A binder at this site had to cover a mostly helical surface on which leucine, methionine and alanine side chains lay among charged and polar ones. The chemical problem was to bury the nonpolar groups without stripping their polar neighbours of water or hydrogen-bond partners. The target was an XRE family transcriptional regulator from Lactobacillus delbrueckii, possibly a single domain of it, and the binder was a 119-residue nanobody. All structures and binding effects described here were computed, and none is an experimental measurement.

Target sequence: MIRQNSDVRAAIKASGLKQYEVATLMNVSASYLSQLLLQPLSEGHKKRIMAAIKQGESLKGEQE

Starting nanobody: QLQLVESGGGLVQPGGSLRLSCEASGFSISGYGMGWYRQAPGKQRELVAFINTGGGTLYADSVKGRFTISRDNAKNTVYLQMNSLRPEDTAIYYCAALELTPDDIELYWGKGTPVTVSS

In silico complex, binder last:
Amino acid sequence: MIRQNSDVRAAIKASGLKQYEVATLMNVSASYLSQLLLQPLSEGHKKRIMAAIKQGESLKGEQE
Amino acid sequence: QLQLVESGGGLVQPGGSLRLSCEASGFSISGYGMGWYRQAPGKQRELVAFINTGGGTLYADSVKGRFTISRDNAKNTVYLQMNSLRPEDTAIYYCAALELTPDDIELYWGKGTPVTVSS
């Protein structure tokens, strides 16, 4: 089966954030986020995920 | 109406400690993820520490092991314990409440409290 939401999954990976970190910023459980990613995302859920990525990008240092 | 007021900043020597407080009024923090951000002159504001409503925490790599965020929902207050401070921690520290809705995420900011780490 083709994985759902490859664009969002790629964005999470590119951000350096783990899925659980994105979930923490969204105020949801890691399992809930994992379940969301198994189905086509609503526009609202996609916006929340992308905003969490943006908020969390500075958590990963500028290279040490 | 909605207000976040930071306190506890100041001048401290390298290796020292400070504890920041952020008291909310006009709303309850119990429904919000809360974060501490900082902004040094000429730099972008960055997330330093975050705590969600369930108590899960995240830290920037630059402060991990040195800073601790906590919340006390009964006092409507969020704290940042900063230990082993370094000159690069010098910044204005802002408390923020993240409003999570199904369609949007909005941040409410405090006024900031300055922290200077210098000998």

Residues are numbered sequentially along each chain, not by an antibody scheme. Every substitution was in the nanobody, and each design was built from and compared with the best one so far, called the reference.

The first design introduced N52D in CDR2 and D103W in CDR3, and predicted binding was weaker. N52 had rested against target T24 and hydrogen-bonded to its backbone, while D103 had only grazed target G44 and K47. The variant could not be placed reliably on the target. Aspartate lacks the donor group of asparagine, which may have mattered, but the bulky tryptophan could also have been responsible.

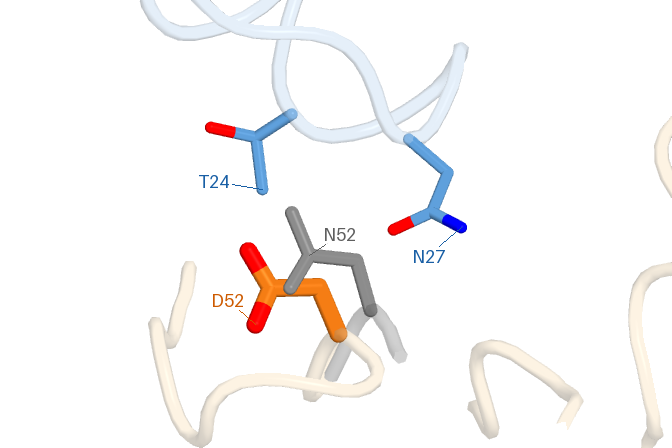
N52D near target T24 and N27, with the old side chain in gray, the new one in orange and target residues in blue. Dashes in these pictures mark polar contacts in a single prediction; the text follows the consensus of the predictions, so the two can differ.

D104G, in CDR3, was predicted to boost binding. The aspartate had made no lasting contact, whereas the glycine brushed target K47, R48 and A51, and the neighbouring binder residue I105 gained contact with target A52. Removing the side chain may have given the loop the room or backbone freedom to settle against the helix. This design became the reference.

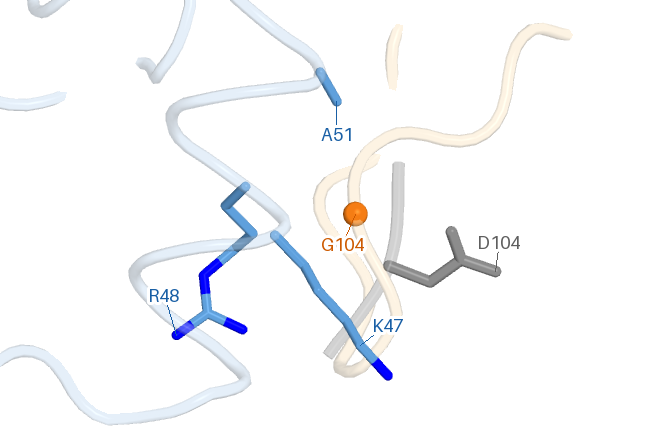
D104G beside target K47, R48 and A51.

With P102Q, also in CDR3, predicted binding was essentially unchanged. Proline and glutamine both skimmed target G44 and R48, which suggested that this peripheral position did not depend on the rigid proline ring. The substitution was not kept.

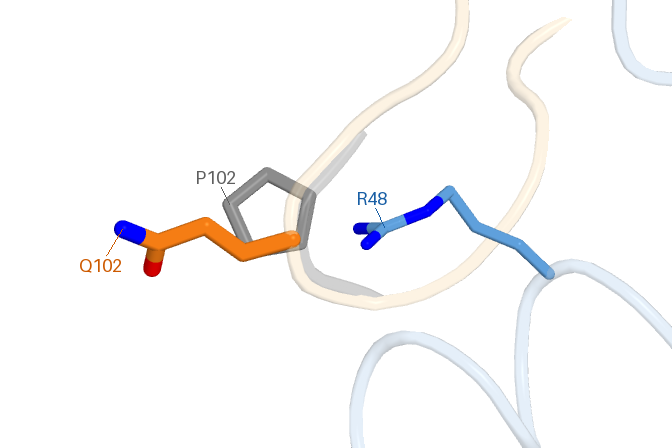
P102Q with target R48.

Pairing L58H in CDR2 with I105Y in CDR3 produced a large predicted loss. Binder L58 had nestled among target E21, T24, L25 and L59, and binder I105 had covered target A51 and A52. No dependable binding geometry emerged for the variant. Both substitutions put a more polar aromatic ring where an aliphatic side chain had fitted, so either could have spoiled the packing.

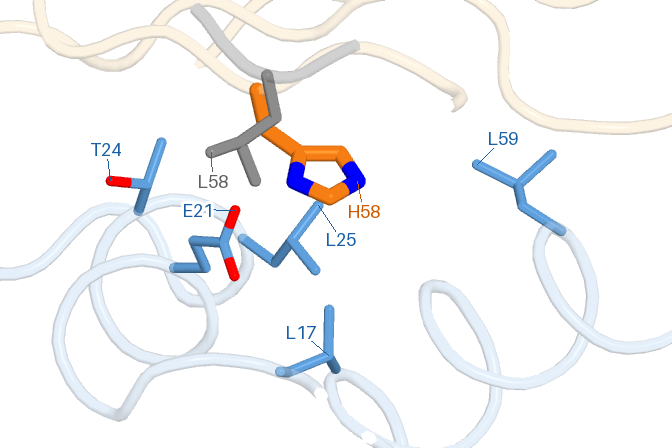
L58H among target L17, E21, T24, L25 and L59.

S28A in CDR1 and T57A in CDR2 together left predicted binding about where it had been. Neither position engaged the target consistently before or after the change, so their hydroxyl groups appeared to add little to the interface. The reference stayed as it was.

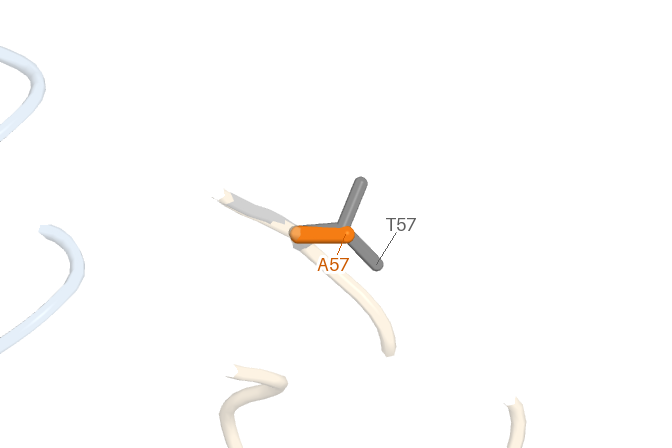
T57A, with no target residue near enough to be drawn.

The CDR2 substitution F50W was predicted to destabilize the complex. Phenylalanine had lain against target T24 and L25. Tryptophan kept both contacts and added a hydrogen bond to the backbone of T24, so the contacts alone did not explain the loss. The larger ring may have fitted less comfortably, at a cost that the new bond did not repay.

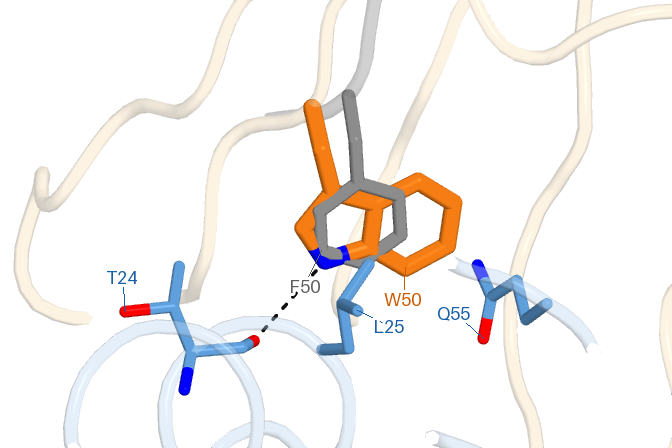
F50W with target T24, L25 and Q55.

A design carrying L100S and I105E in CDR3 was predicted to bind far more weakly. In the reference, L100 leaned on target M26 and R48, and I105 on target A51 and A52. The variant had no trustworthy placement. Serine offers little nonpolar surface, and a glutamate facing two alanines would have to shed water for little return, but the two effects could not be separated.

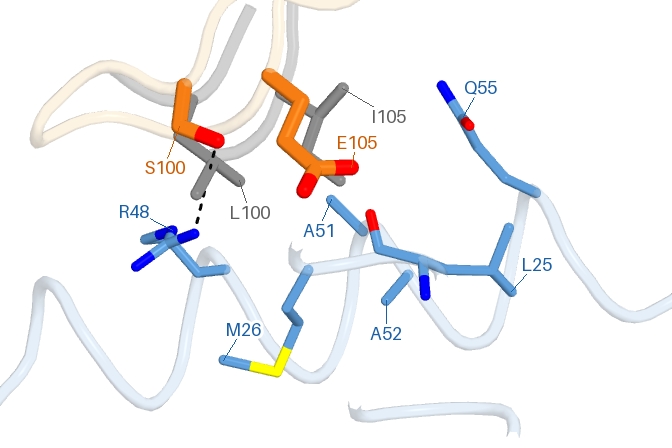
I105E and L100S with target L25, M26, R48, A51, A52 and Q55.

T101Q, in CDR3, made no appreciable difference to predicted binding. Both threonine and glutamine hydrogen-bonded to target R48 through the binder's main chain, which probably explained why the side chain could be exchanged so freely. The reference retained threonine.

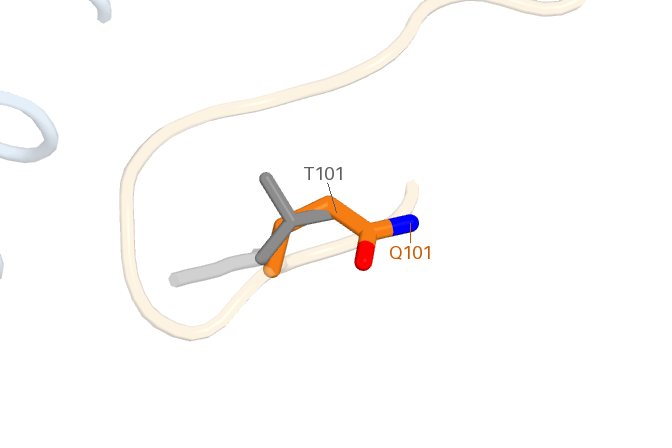
T101Q, for which no target residue lay close enough to be shown.

Next came L58I, and predicted binding was weaker. Isoleucine reached the same target residues as leucine, namely E21, T24, L25 and L59, so no missing partner accounted for the result. The two are isomers of similar hydrophobicity, but isoleucine branches closer to the backbone. The likeliest reading was that this patch was sensitive to shape as well as to polarity.

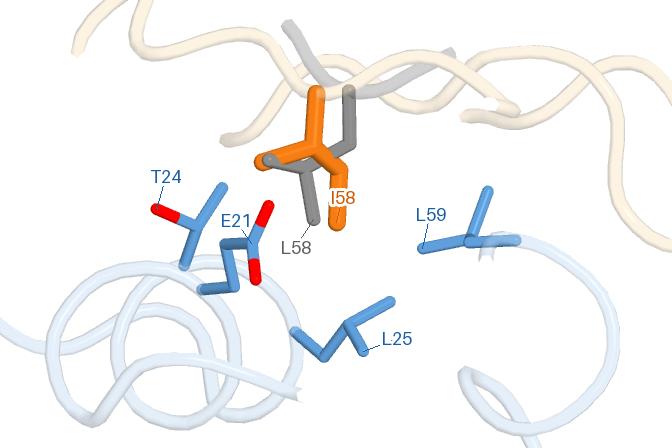
L58I amid target E21, T24, L25 and L59.

Combining N52H and G56N in CDR2 with L100H in CDR3 was predicted to diminish binding sharply. Binder position 52 still lay against target T24 and N27, and position 56 still made only glancing contact with T24. H100 kept the contact with target M26, exchanged target R48 for N27, and hydrogen-bonded to the backbone of target L25 and M26. These contacts gave no clear cause for so large a loss. A polar ring may have been a poor replacement for leucine despite its hydrogen bonds, although no substitution here was tested alone.

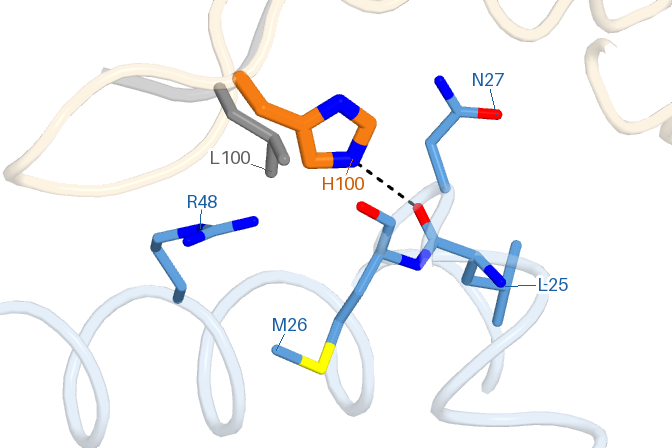
L100H with target L25, M26, N27 and R48.

L58D on its own gave a large predicted loss. Where leucine had fitted against target E21, T24, L25 and L59, the aspartate variant yielded no reliable model of the complex. A carboxylate in that spot would face two leucines and lie near the negative charge of E21, so both desolvation and repulsion were plausible penalties.

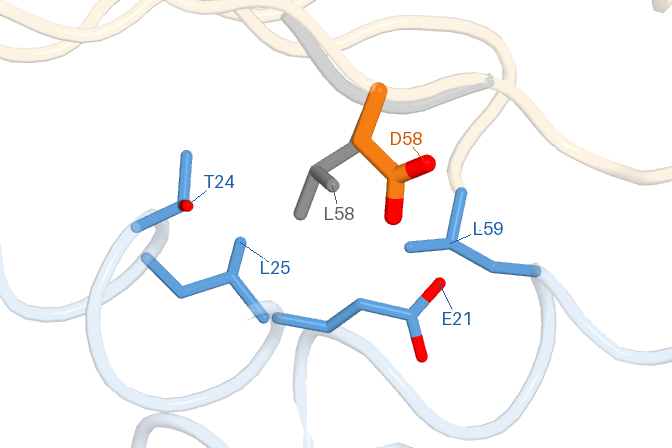
L58D laid onto the pose of the earlier design, with target E21, T24, L25 and L59.

When L58S was joined by L100Y, predicted binding was much weaker. The binder lost both the leucine that sat among target E21, T24, L25 and L59 and the one that met target M26 and R48, and its position on the target became uncertain. Serine was probably too small and polar for the first site, and tyrosine may have been too bulky for the second.

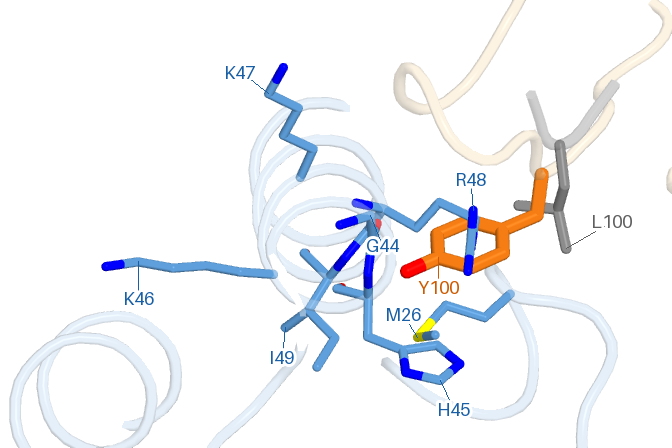
L100Y superimposed on the earlier design's pose, with target M26, G44, H45, K46, K47, R48 and I49.

The design with T53L in CDR2 and G104Q in CDR3 was predicted to bind more weakly. Leucine preserved the packing and main-chain hydrogen bond with target N27, but could not replace the bond made by the threonine hydroxyl. Q104 grazed only target A51, where glycine had also reached K47 and R48. Elsewhere, binder T101 lost its backbone hydrogen bond to target R48, while binder N52 gained a bond to the backbone of target T24. Either lost bond could have contributed.

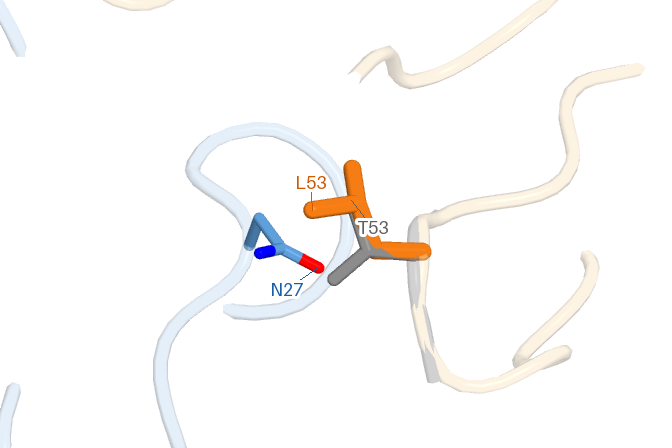
T53L next to target N27.

Y59W in CDR2, together with L100I and G104R, led to a predicted loss. Binder position 59 remained at the fringe of target L59. I100 lay against target R48 and A52, leaving M26, and R104 found no stable partner. Binder T101 again lost its bond to target R48, and binder I105 came away from target A52. A rearranged CDR3 may have outweighed the apparent improvements: binder N52 bonded to the backbone of target T24, binder P102 met target G44, and binder K64 no longer sat near the like charge of target K60.

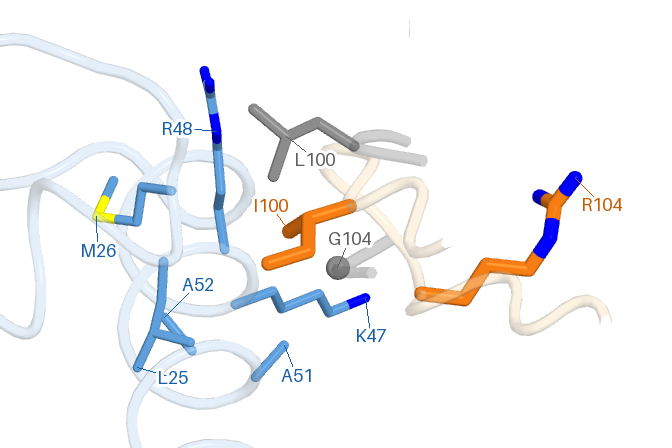
L100I and G104R with target L25, M26, K47, R48, A51 and A52.

L100G and G104S in combination were predicted to destabilize the complex. Without a side chain, position 100 lost target M26 and scarcely reached R48, while S104 lightly touched target R48 and A51. Binder D103 gained contact with target G44, but the bond from the binder's T101 backbone to target R48 disappeared. Lost nonpolar packing and a shifted loop were both reasonable explanations.

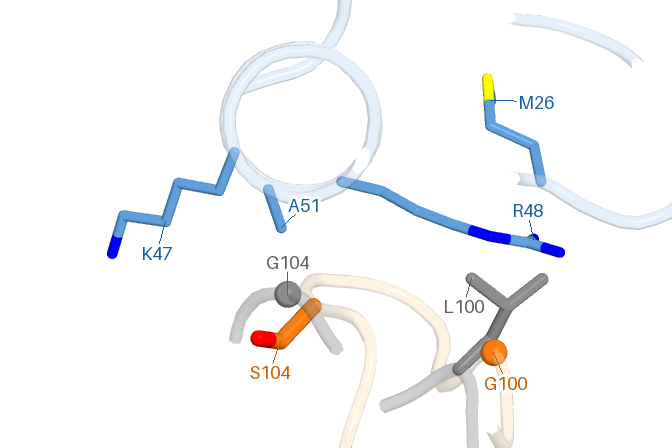
L100G and G104S near target M26, K47, R48 and A51.

Three CDR3 substitutions, L98F, T101E and I105L, gave a predicted gain. L98 had made no consistent contact, but the phenylalanine ring reached target Q55. E101 kept the backbone hydrogen bond to target R48, and L105 touched target A51 but no longer A52. The added aromatic packing may have helped, as may a negative charge near a basic stretch of the target, although no salt bridge was seen. None could be credited individually, and all three passed into the new reference.

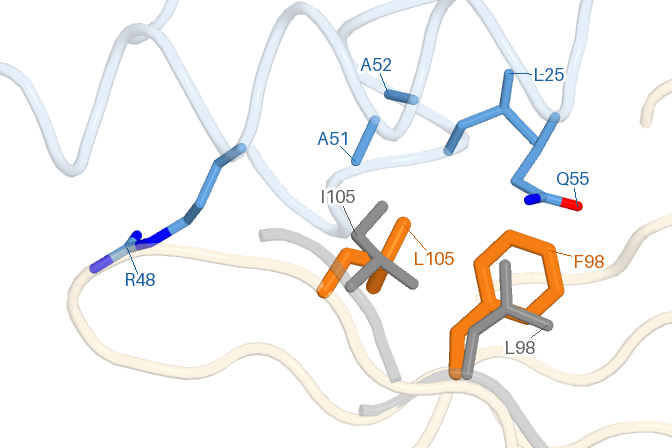
I105L and L98F with target L25, R48, A51, A52 and Q55.

On that background, G104K made predicted binding far weaker. Glycine had lain lightly against target G44, K47 and R48, whereas lysine held no lasting contact. Binder L100 also lost target M26, and binder E101 lost its backbone bond to target R48. A single substitution had thus disturbed contacts several residues away, probably by altering the loop's conformation. Repulsion from target K47 and R48 may have added to the cost.

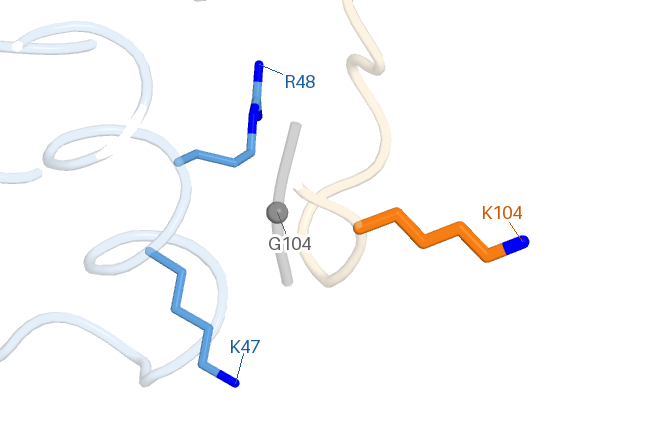
G104K beside target K47 and R48.

With G56N and L105I, the nanobody was predicted to bind more tightly. N56, like the glycine before it, only skimmed target T24. The restored isoleucine covered target A52 as well as A51, and binder F98 gained contact with target L25. The contacts pointed toward better packing around position 105, but a contribution from N56 could not be excluded. Both substitutions were carried forward.

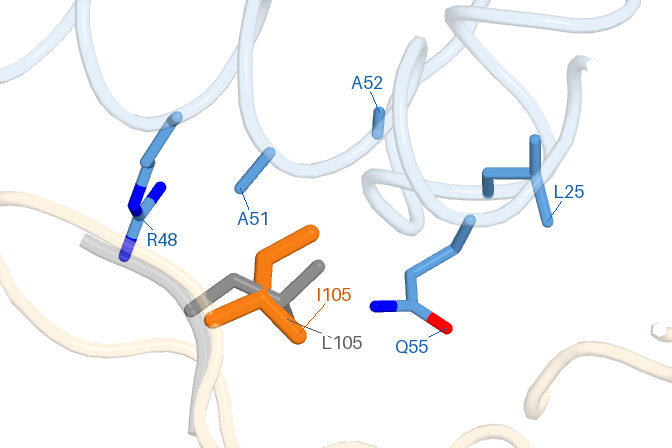
L105I with target L25, R48, A51, A52 and Q55.

That design was the best of the series. It differed from the start by G56N, L98F, T101E and D104G, its predicted binding was far stronger, and its interface was modelled with confidence.

Final nanobody: QLQLVESGGGLVQPGGSLRLSCEASGFSISGYGMGWYRQAPGKQRELVAFINTGGNTLYADSVKGRFTISRDNAKNTVYLQMNSLRPEDTAIYYCAAFELEPDGIELYWGKGTPVTVSS

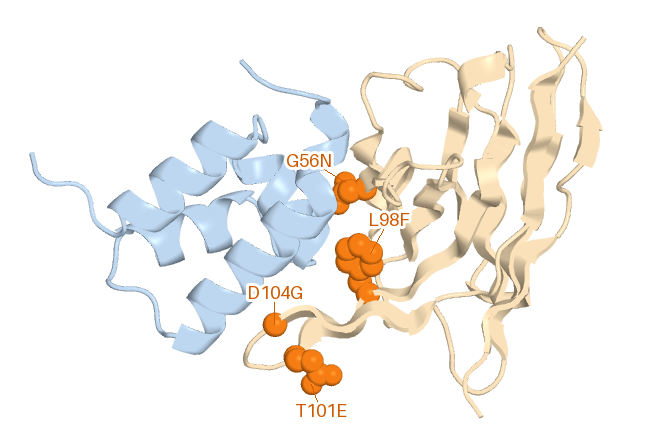
The whole final complex, with the target in pale blue, the binder in pale orange and the side chains that differ from the start as orange spheres.

Overall, the predictions favored closely fitting nonpolar side chains against this target. In CDR2, that meant leucine at 58 against target E21, T24, L25 and L59, and phenylalanine rather than tryptophan at 50 against target T24 and L25. In CDR3, the best design placed F98 against target L25 and Q55, L100 against target M26, and I105 against target A51 and A52, although these positions were only ever changed in combination with others. Glycine was preferred at 104, where every later replacement coincided with loss of the backbone bond from binder position 101 to target R48.

Polar and framework contacts surrounded this core. Binder N52 lay against target T24, and binder T53 hydrogen-bonded to target N27. In the framework, which was never varied, Y37 bonded to target Q55, the backbones of L47 and D61 bonded to target S58 and L59 respectively, and L47 and A60 rested on target L59. Binder positions 28, 57, 101 and 102 tolerated the substitutions tried. The predictions argued against a charged, polar or differently branched residue at 58, against trading the aliphatic residues at 100 and 105 for polar ones, and against adding a side chain, especially lysine, at 104. They also gave no reason to count an extra hydrogen bond as a gain in itself.